Varying a nanobody against an Rrf2 family regulator

The target is a transcriptional regulator of the Rrf2 family, from Bacillota bacteria. The site is mostly helical, with acidic, polar and hydrophobic side chains close together. All structures and binding effects here come from computation rather than measurement, so they may be mistaken.

The target sequence: MEITRKTEYAVSALVELAIHPNEHISSKIIASRQEIPTNFLPQIMALLSAEGWVVGVRGPGGGVRLAVEPENITVYDVIELIEGPIAISKCLGTEISCQREGGCPMQPVWLEAQKEFTKVLQRTTIADLVRNTP

The starting nanobody: QVQLVESGGRLVQTGGSLRLSCAASGDTPIRYRMGWFRQAPGKEREFVAAIGKWRLVTYYADSVAGRFTISRDNAKNTVALQMNSLKPEDTAIYYCAAGSIRIFYKAYDYWGQGTQVTVSS

Folding the sequences together gives this model.
């Protein structure tokens, strides 16, 4: 499993919006401030809007803002939206081949390892990242 | 503590449609990853569909992909399963489940009591 640049850009965009929670910020300004390539930002914003995390206003003085509280969006949520489910083993993925023989003996071990691996991501919110911004 | 209450199970004809609903309630309005599982008589409980804490991240068992749609309404704390093109093999007790992390049934901490779906031939 590897976190892609698209995920990092999505987090950066959300942090920018969370810094200014009561303002509509244009996508161009978000891209400039967070150094997001212009070819990535429309895809990212479309996903965030479709998930209901951002809302937009058209016209002069328009832009986007967060539609949810930044403490309700975790880093894990962003990864899941962009990359899909995190699974450290194929036995934990949506293709469940290990279950057909009465259960995989390693599956409980992989499940516990998965829980520990993802703990930090699941408890780290966009609001936490705003506080960590220098 | 989370309580889950399923509704909407009933008898339908092959090829029909049915919508199940799961209402979640509890102490804190914390969003959970939600899933639907089913258990036919004499069989083990099997995964049907899951949805993440929000609305777009969804997963389906191969046996229901393209026919079933999971959705959620976080304002009402409900999760729904729209079941189209129903088959007799879809007959089962359908269970709603909630968990903090996983898509496997062993990772779900809270379960409803189930709602019966019967598909006649």

Residues are numbered sequentially along each chain, without an antibody scheme. Each step mutates the incumbent, the best nanobody so far.

What does L to N at position 56, in the CDR2 loop, do? The starting design cannot be placed reliably on the target, so the leucine has no known partners. The mutation is predicted to be damaging and is dropped. The variant cannot be placed either, leaving no contacts to explain the result.

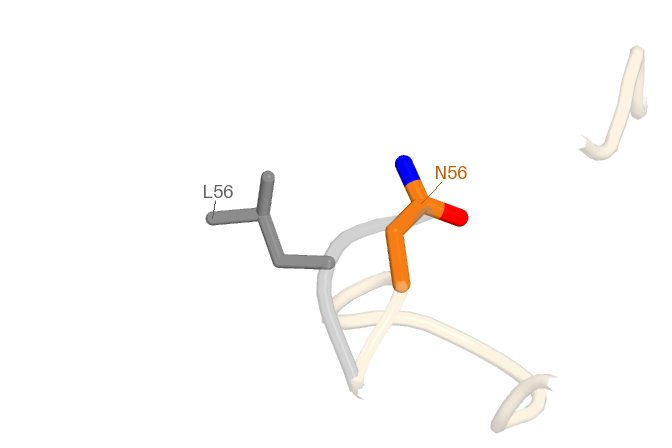
L to N at position 56, with the old binder overlaid on the new pose, the old side chain gray and the new one orange; target residues, blue in these close-ups, are too distant to appear. Each close-up shows one of several predicted models, with close polar atoms joined by dashes; the text follows the consensus of the predictions, so the two can differ.

How about K to R at position 53, also in CDR2? The lysine's partners are likewise unknown. This mutation is predicted to be advantageous, and the variant becomes the incumbent. The nanobody now has a defined pose, with R53 forming a salt bridge to target D77 and a hydrogen bond to the backbone of target N72. Both side chains are positive, so arginine's advantage probably lies in its broad guanidinium group, which can serve several partners at once.

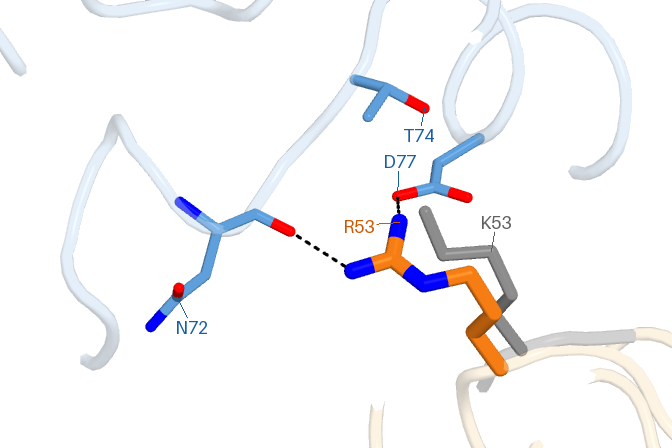
K to R at position 53, with target N72, T74 and D77.

What follows from R to S at position 55? This CDR2 arginine hydrogen bonds to the backbone of target A50 and rests against target E51, which its own backbone also bonds to. The change is predicted to be damaging, so R55 stays. No reliable pose emerges, and serine may simply be too short to cover this patch.

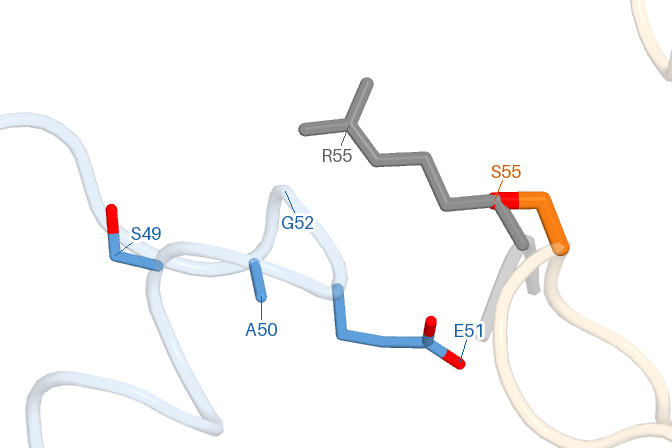
R to S at position 55, with target S49, A50, E51 and G52.

What if W to M at position 54 comes with F to S at position 104? In CDR2, W54 nestles among target E51, W53, V68, N72 and D77 and hydrogen bonds to D77. In CDR3, F104 lies against target L111 and Q114. The pair is predicted to be severely damaging and is discarded. The variant has no dependable placement. Lost aromatic packing is a plausible cause, though the blame cannot be divided.

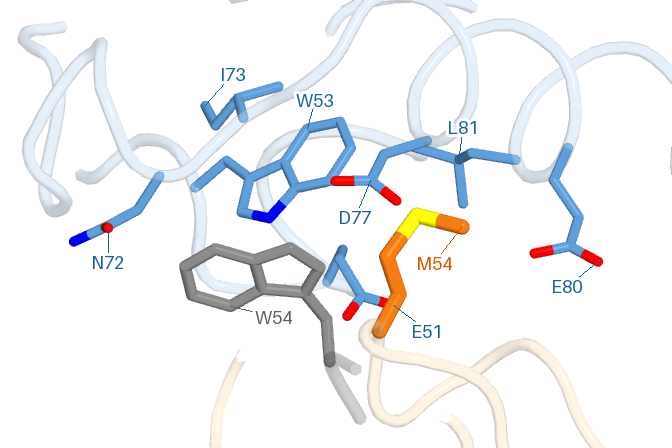
W to M at position 54, with target residues including E51, W53, N72 and D77.

How does W to F at position 54 fare alone? It replaces the same tryptophan, with its broad packing and its bond to target D77. The mutation is predicted to be tolerated, with no clear gain, so the incumbent keeps W54. Phenylalanine still meets target E51, W53 and D77. Elsewhere, nanobody R102 gains a salt bridge to target E80, while R55 loses its bond to target A50. An aromatic ring seems to matter more here than tryptophan's hydrogen bond.

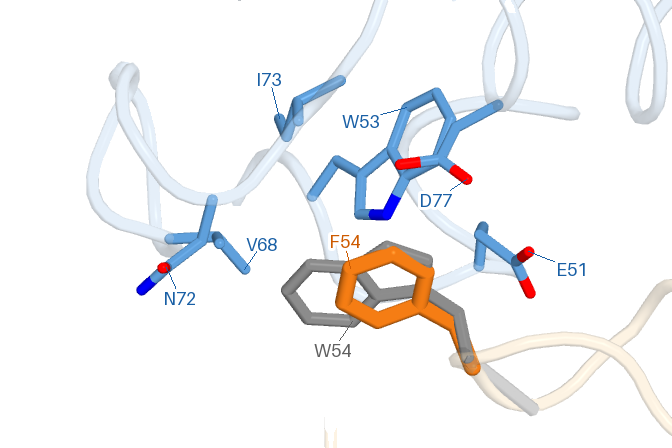
W to F at position 54, with target E51, W53, V68, N72, I73 and D77.

And I to L at position 103? This CDR3 isoleucine only grazes target Y76, E80 and E95. The swap is predicted to be neutral and is not kept. Leucine finds no consistent partner, which suggests that side-chain branching matters little in this pose.

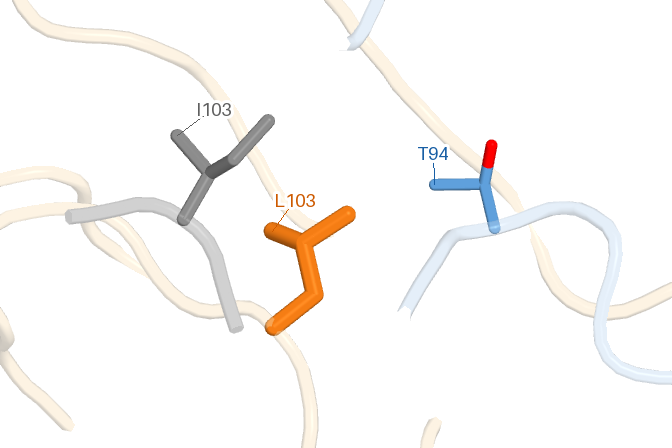
I to L at position 103, with target T94 and the old binder overlaid on the new pose.

What comes of I to D at position 101? The isoleucine, also in CDR3, leans on target Q122 and bonds to it through its backbone. Aspartate is predicted to be advantageous and is carried forward. It hydrogen bonds to Q122 through its side chain, and a carboxylate is probably a better match for that polar amide than a hydrocarbon is.

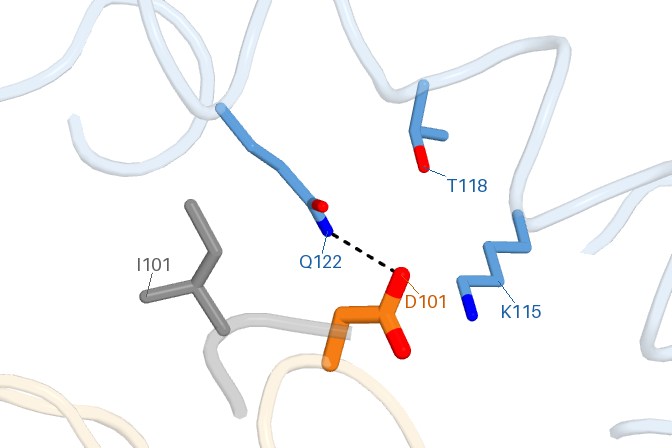
I to D at position 101, with target K115, T118 and Q122 and the old binder overlaid on the new pose.

What about R to Q at position 55 together with V to R at position 57? R55 bonds to the backbones of target A50 and E51 and lies against E51, while V57, also in CDR2, touches target E80 and L81. This step is predicted to be strongly damaging, and the incumbent stands. Q55 preserves most of the arginine's contacts, and R57 rests on L81 and bonds to its backbone. The pose moves, however, bringing nanobody F47 against target E95 and taking nanobody R33 off target Y76. The lost charge at 55 or the added bulk and charge at 57 could be responsible.

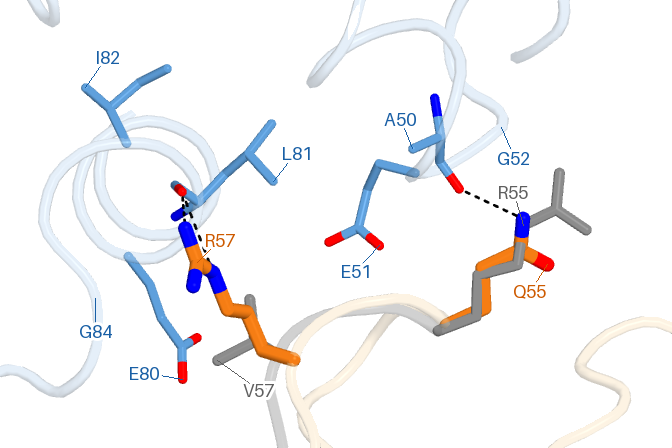
R to Q at position 55 and V to R at position 57, with target residues including A50, E51, E80 and L81.

What is the effect of K to H at position 106? This CDR3 lysine has no lasting contact with the target. Histidine is predicted to be tolerated, leaving the incumbent unchanged. It settles against target L111 as nanobody F104 lets go of that residue, so the gain and loss may cancel.

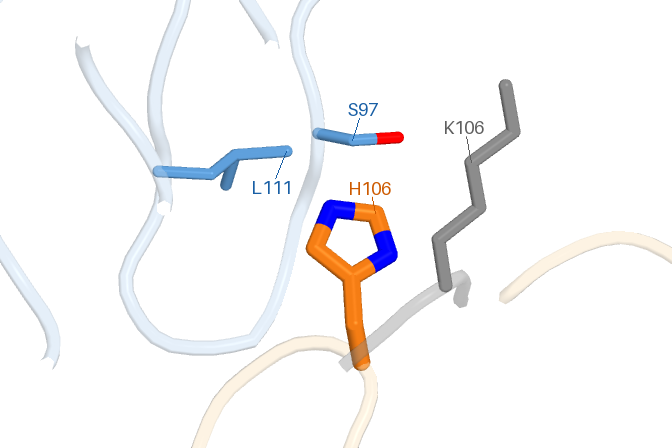
K to H at position 106, with target S97 and L111.

What happens when R to P at position 102 joins K to H at position 106? R102 only brushes target Q114, and K106 has no regular partner. The combination is predicted to be advantageous, and both mutations enter the incumbent. The nanobody repositions, with P102 against target Y76, T118 and Q122, and H106 against target L111. Its I103 now reaches target L111 and Q114, and its Y105 reaches target T94. In exchange, R33 leaves target Y76, F104 leaves L111, and R55 loses its bond to the backbone of target E51. Since histidine alone changes little, proline probably makes the difference, perhaps by stiffening CDR3 in a shape that packs well. It may still need the histidine to do so.

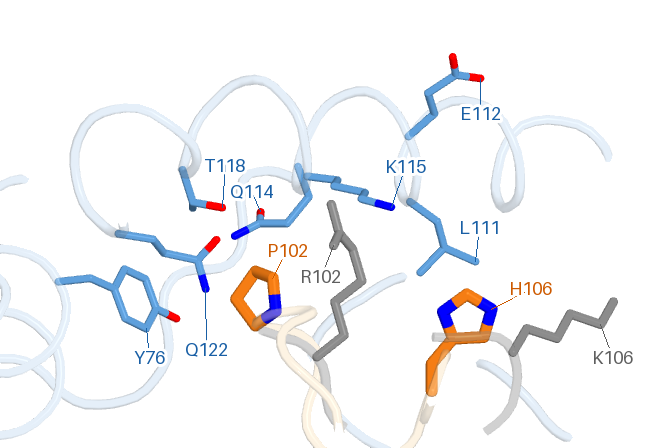
R to P at position 102 and K to H at position 106, with target residues including Y76, L111, Q114, T118 and Q122.

Where do R to N at position 53 and P to T at position 102 lead? The arginine holds target N72 and D77, and the proline sits against target Y76, T118 and Q122. Together the mutations are predicted to be highly damaging, and neither is kept. The pose becomes uncertain. Losing a salt bridge and loosening a loop could each contribute, but this step cannot separate them.

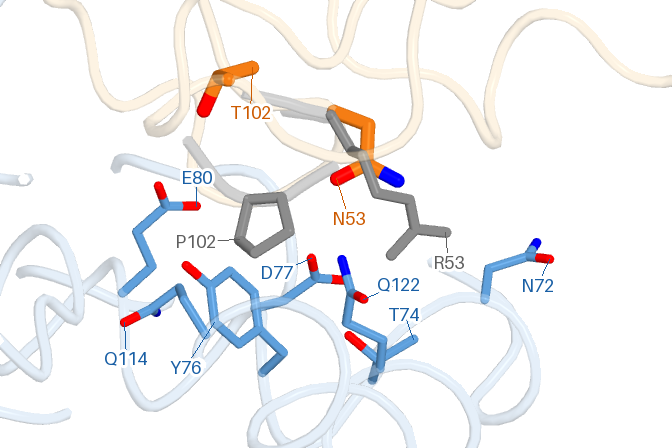
R to N at position 53 and P to T at position 102, overlaid on the earlier pose, with target residues including N72, Y76, D77 and Q122.

How do W to R at position 54 and Y to H at position 105 play out? W54 covers the patch around target W53 and V68. Y105, in CDR3, bonds to the backbone of target L92 and lies along target T94 and E95. The prediction is that the pair is severely damaging, so it is set aside. No trustworthy pose remains. Arginine may be a poor substitute for an aromatic ring on a partly hydrophobic patch, and histidine lacks tyrosine's reach, but neither is tested alone.

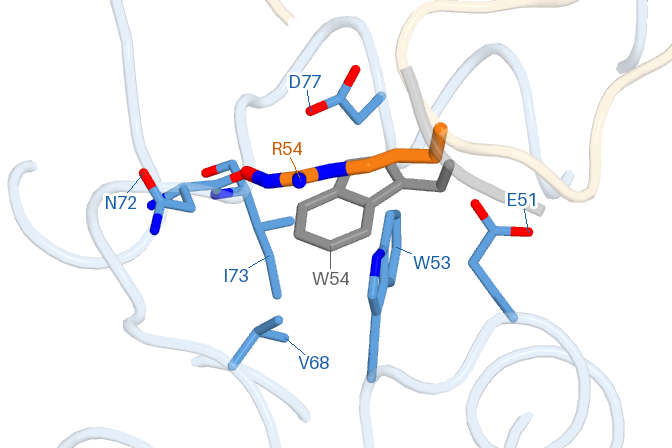
W to R at position 54, with target E51, W53, V68, N72, I73 and D77.

What does V to K at position 57 bring? The valine sits against target L81 and the acidic E80. Lysine is predicted to be damaging, so valine remains. K57 touches the same residues without forming a salt bridge, and nanobody L56 loses contact with L81. New contacts from R53, W54 and R55, to target T74, I73 and A50 respectively, evidently do not compensate. A compact hydrophobic residue seems to suit this spot better than a long positive one, which also fits the earlier pair containing R57.

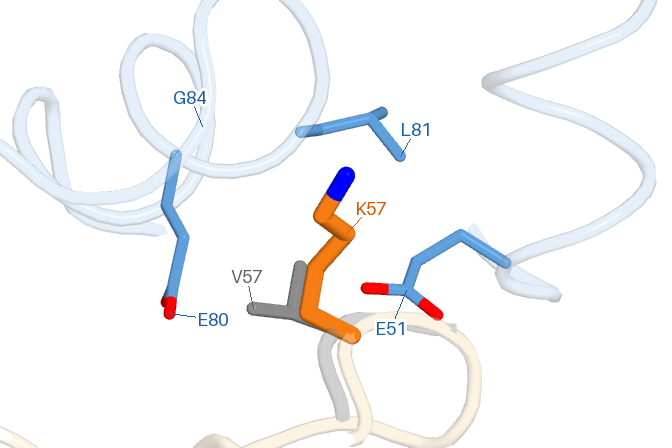
V to K at position 57, with target E51, E80, L81 and G84.

How does the design respond to S to L at position 100? This CDR3 serine bonds to target Q122 through its backbone. Leucine is predicted to be tolerated without benefit and is not adopted. The bond survives, probably because it does not depend on the side chain. Meanwhile, nanobody F104 picks up target T94 and Y105 releases target E95.

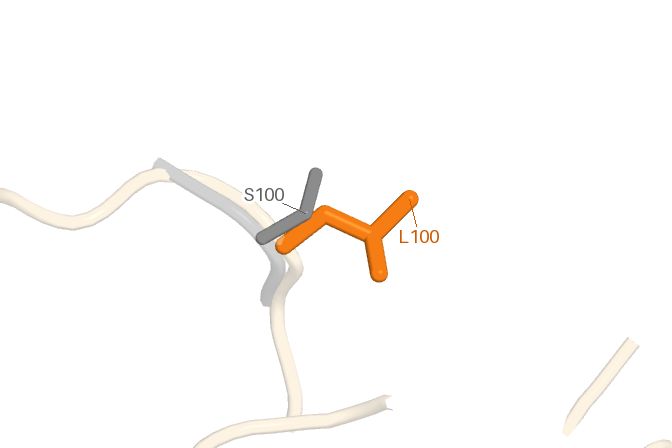
S to L at position 100, with no target residue near enough to draw.

What about R to L at position 53? The arginine pairs with target D77 and bonds to the backbone of target N72. Leucine is predicted to be strongly damaging and is rejected. It scarcely reaches D77, and the nanobody shifts, pulling P102 off target Y76 and I103 off target L111 and Q114. Nanobody R33, R55 and F104 gain contacts with target E80, A50 and L92, respectively. The spread of these changes suggests that R53 helps hold the whole interface in register.

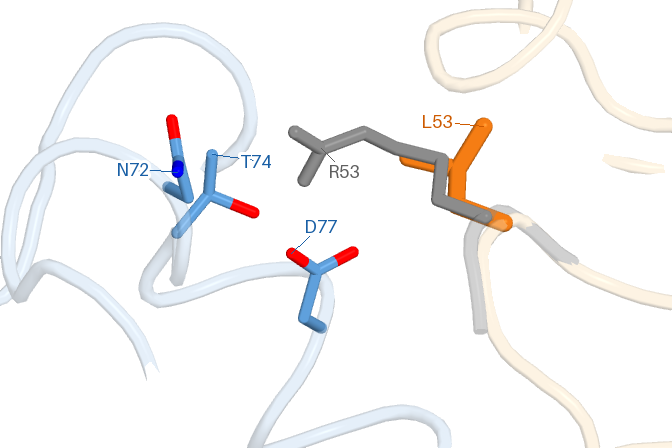
R to L at position 53, with target N72, T74 and D77.

And R to D at position 53? This puts a negative charge where arginine engages target N72 and D77. The mutation is predicted to be severely damaging, and R53 stays. The variant cannot be placed with confidence, plausibly because aspartate both removes the salt bridge and repels D77.

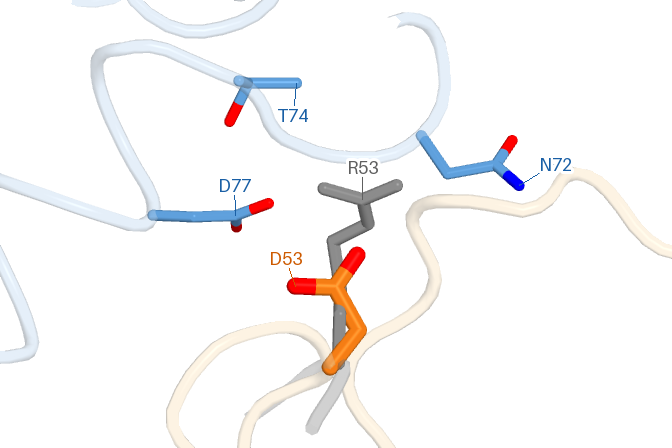
R to D at position 53, overlaid on the earlier pose, with target N72, T74 and D77.

The best design overall carries K to R at position 53, I to D at position 101, R to P at position 102 and K to H at position 106. It is predicted to be far better than the start, with moderate confidence in its modelled interface.

Its sequence: QVQLVESGGRLVQTGGSLRLSCAASGDTPIRYRMGWFRQAPGKEREFVAAIGRWRLVTYYADSVAGRFTISRDNAKNTVALQMNSLKPEDTAIYYCAAGSDPIFYHAYDYWGQGTQVTVSS

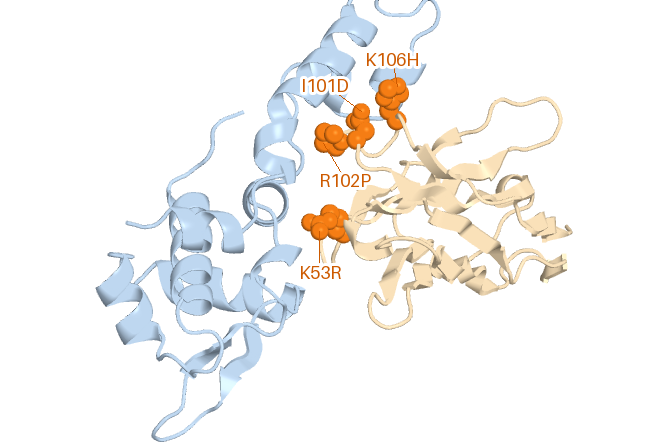
The final complex, with the target pale blue, the nanobody pale orange and side chains that differ from the start as orange spheres.

In CDR2, the predictions favor arginine at 53, facing target D77 and N72, and an aromatic ring at 54, where phenylalanine does about as well as tryptophan. They also favor keeping R55 against target E51, leucine at 56 and a compact valine at 57 by target L81. Nanobody Y59 bonds to target E80 but is never varied.

In CDR3, they favor proline at 102 against target Y76, T118 and Q122, accompanied by H106 near target L111. Nanobody I103 and Y105 extend the contact to target Q114, L92, T94 and E95. Aspartate is preferred to isoleucine at 101, although its bond to Q122 is not evident in the final interface. Position 100 works through its backbone and accepts serine or leucine.

The predictions argue against leucine, aspartate or even lysine at 53, serine at 55, asparagine at 56 and a long positive side chain at 57. On the evidence of paired mutations only, they also argue against giving up the aromatic ring at 54.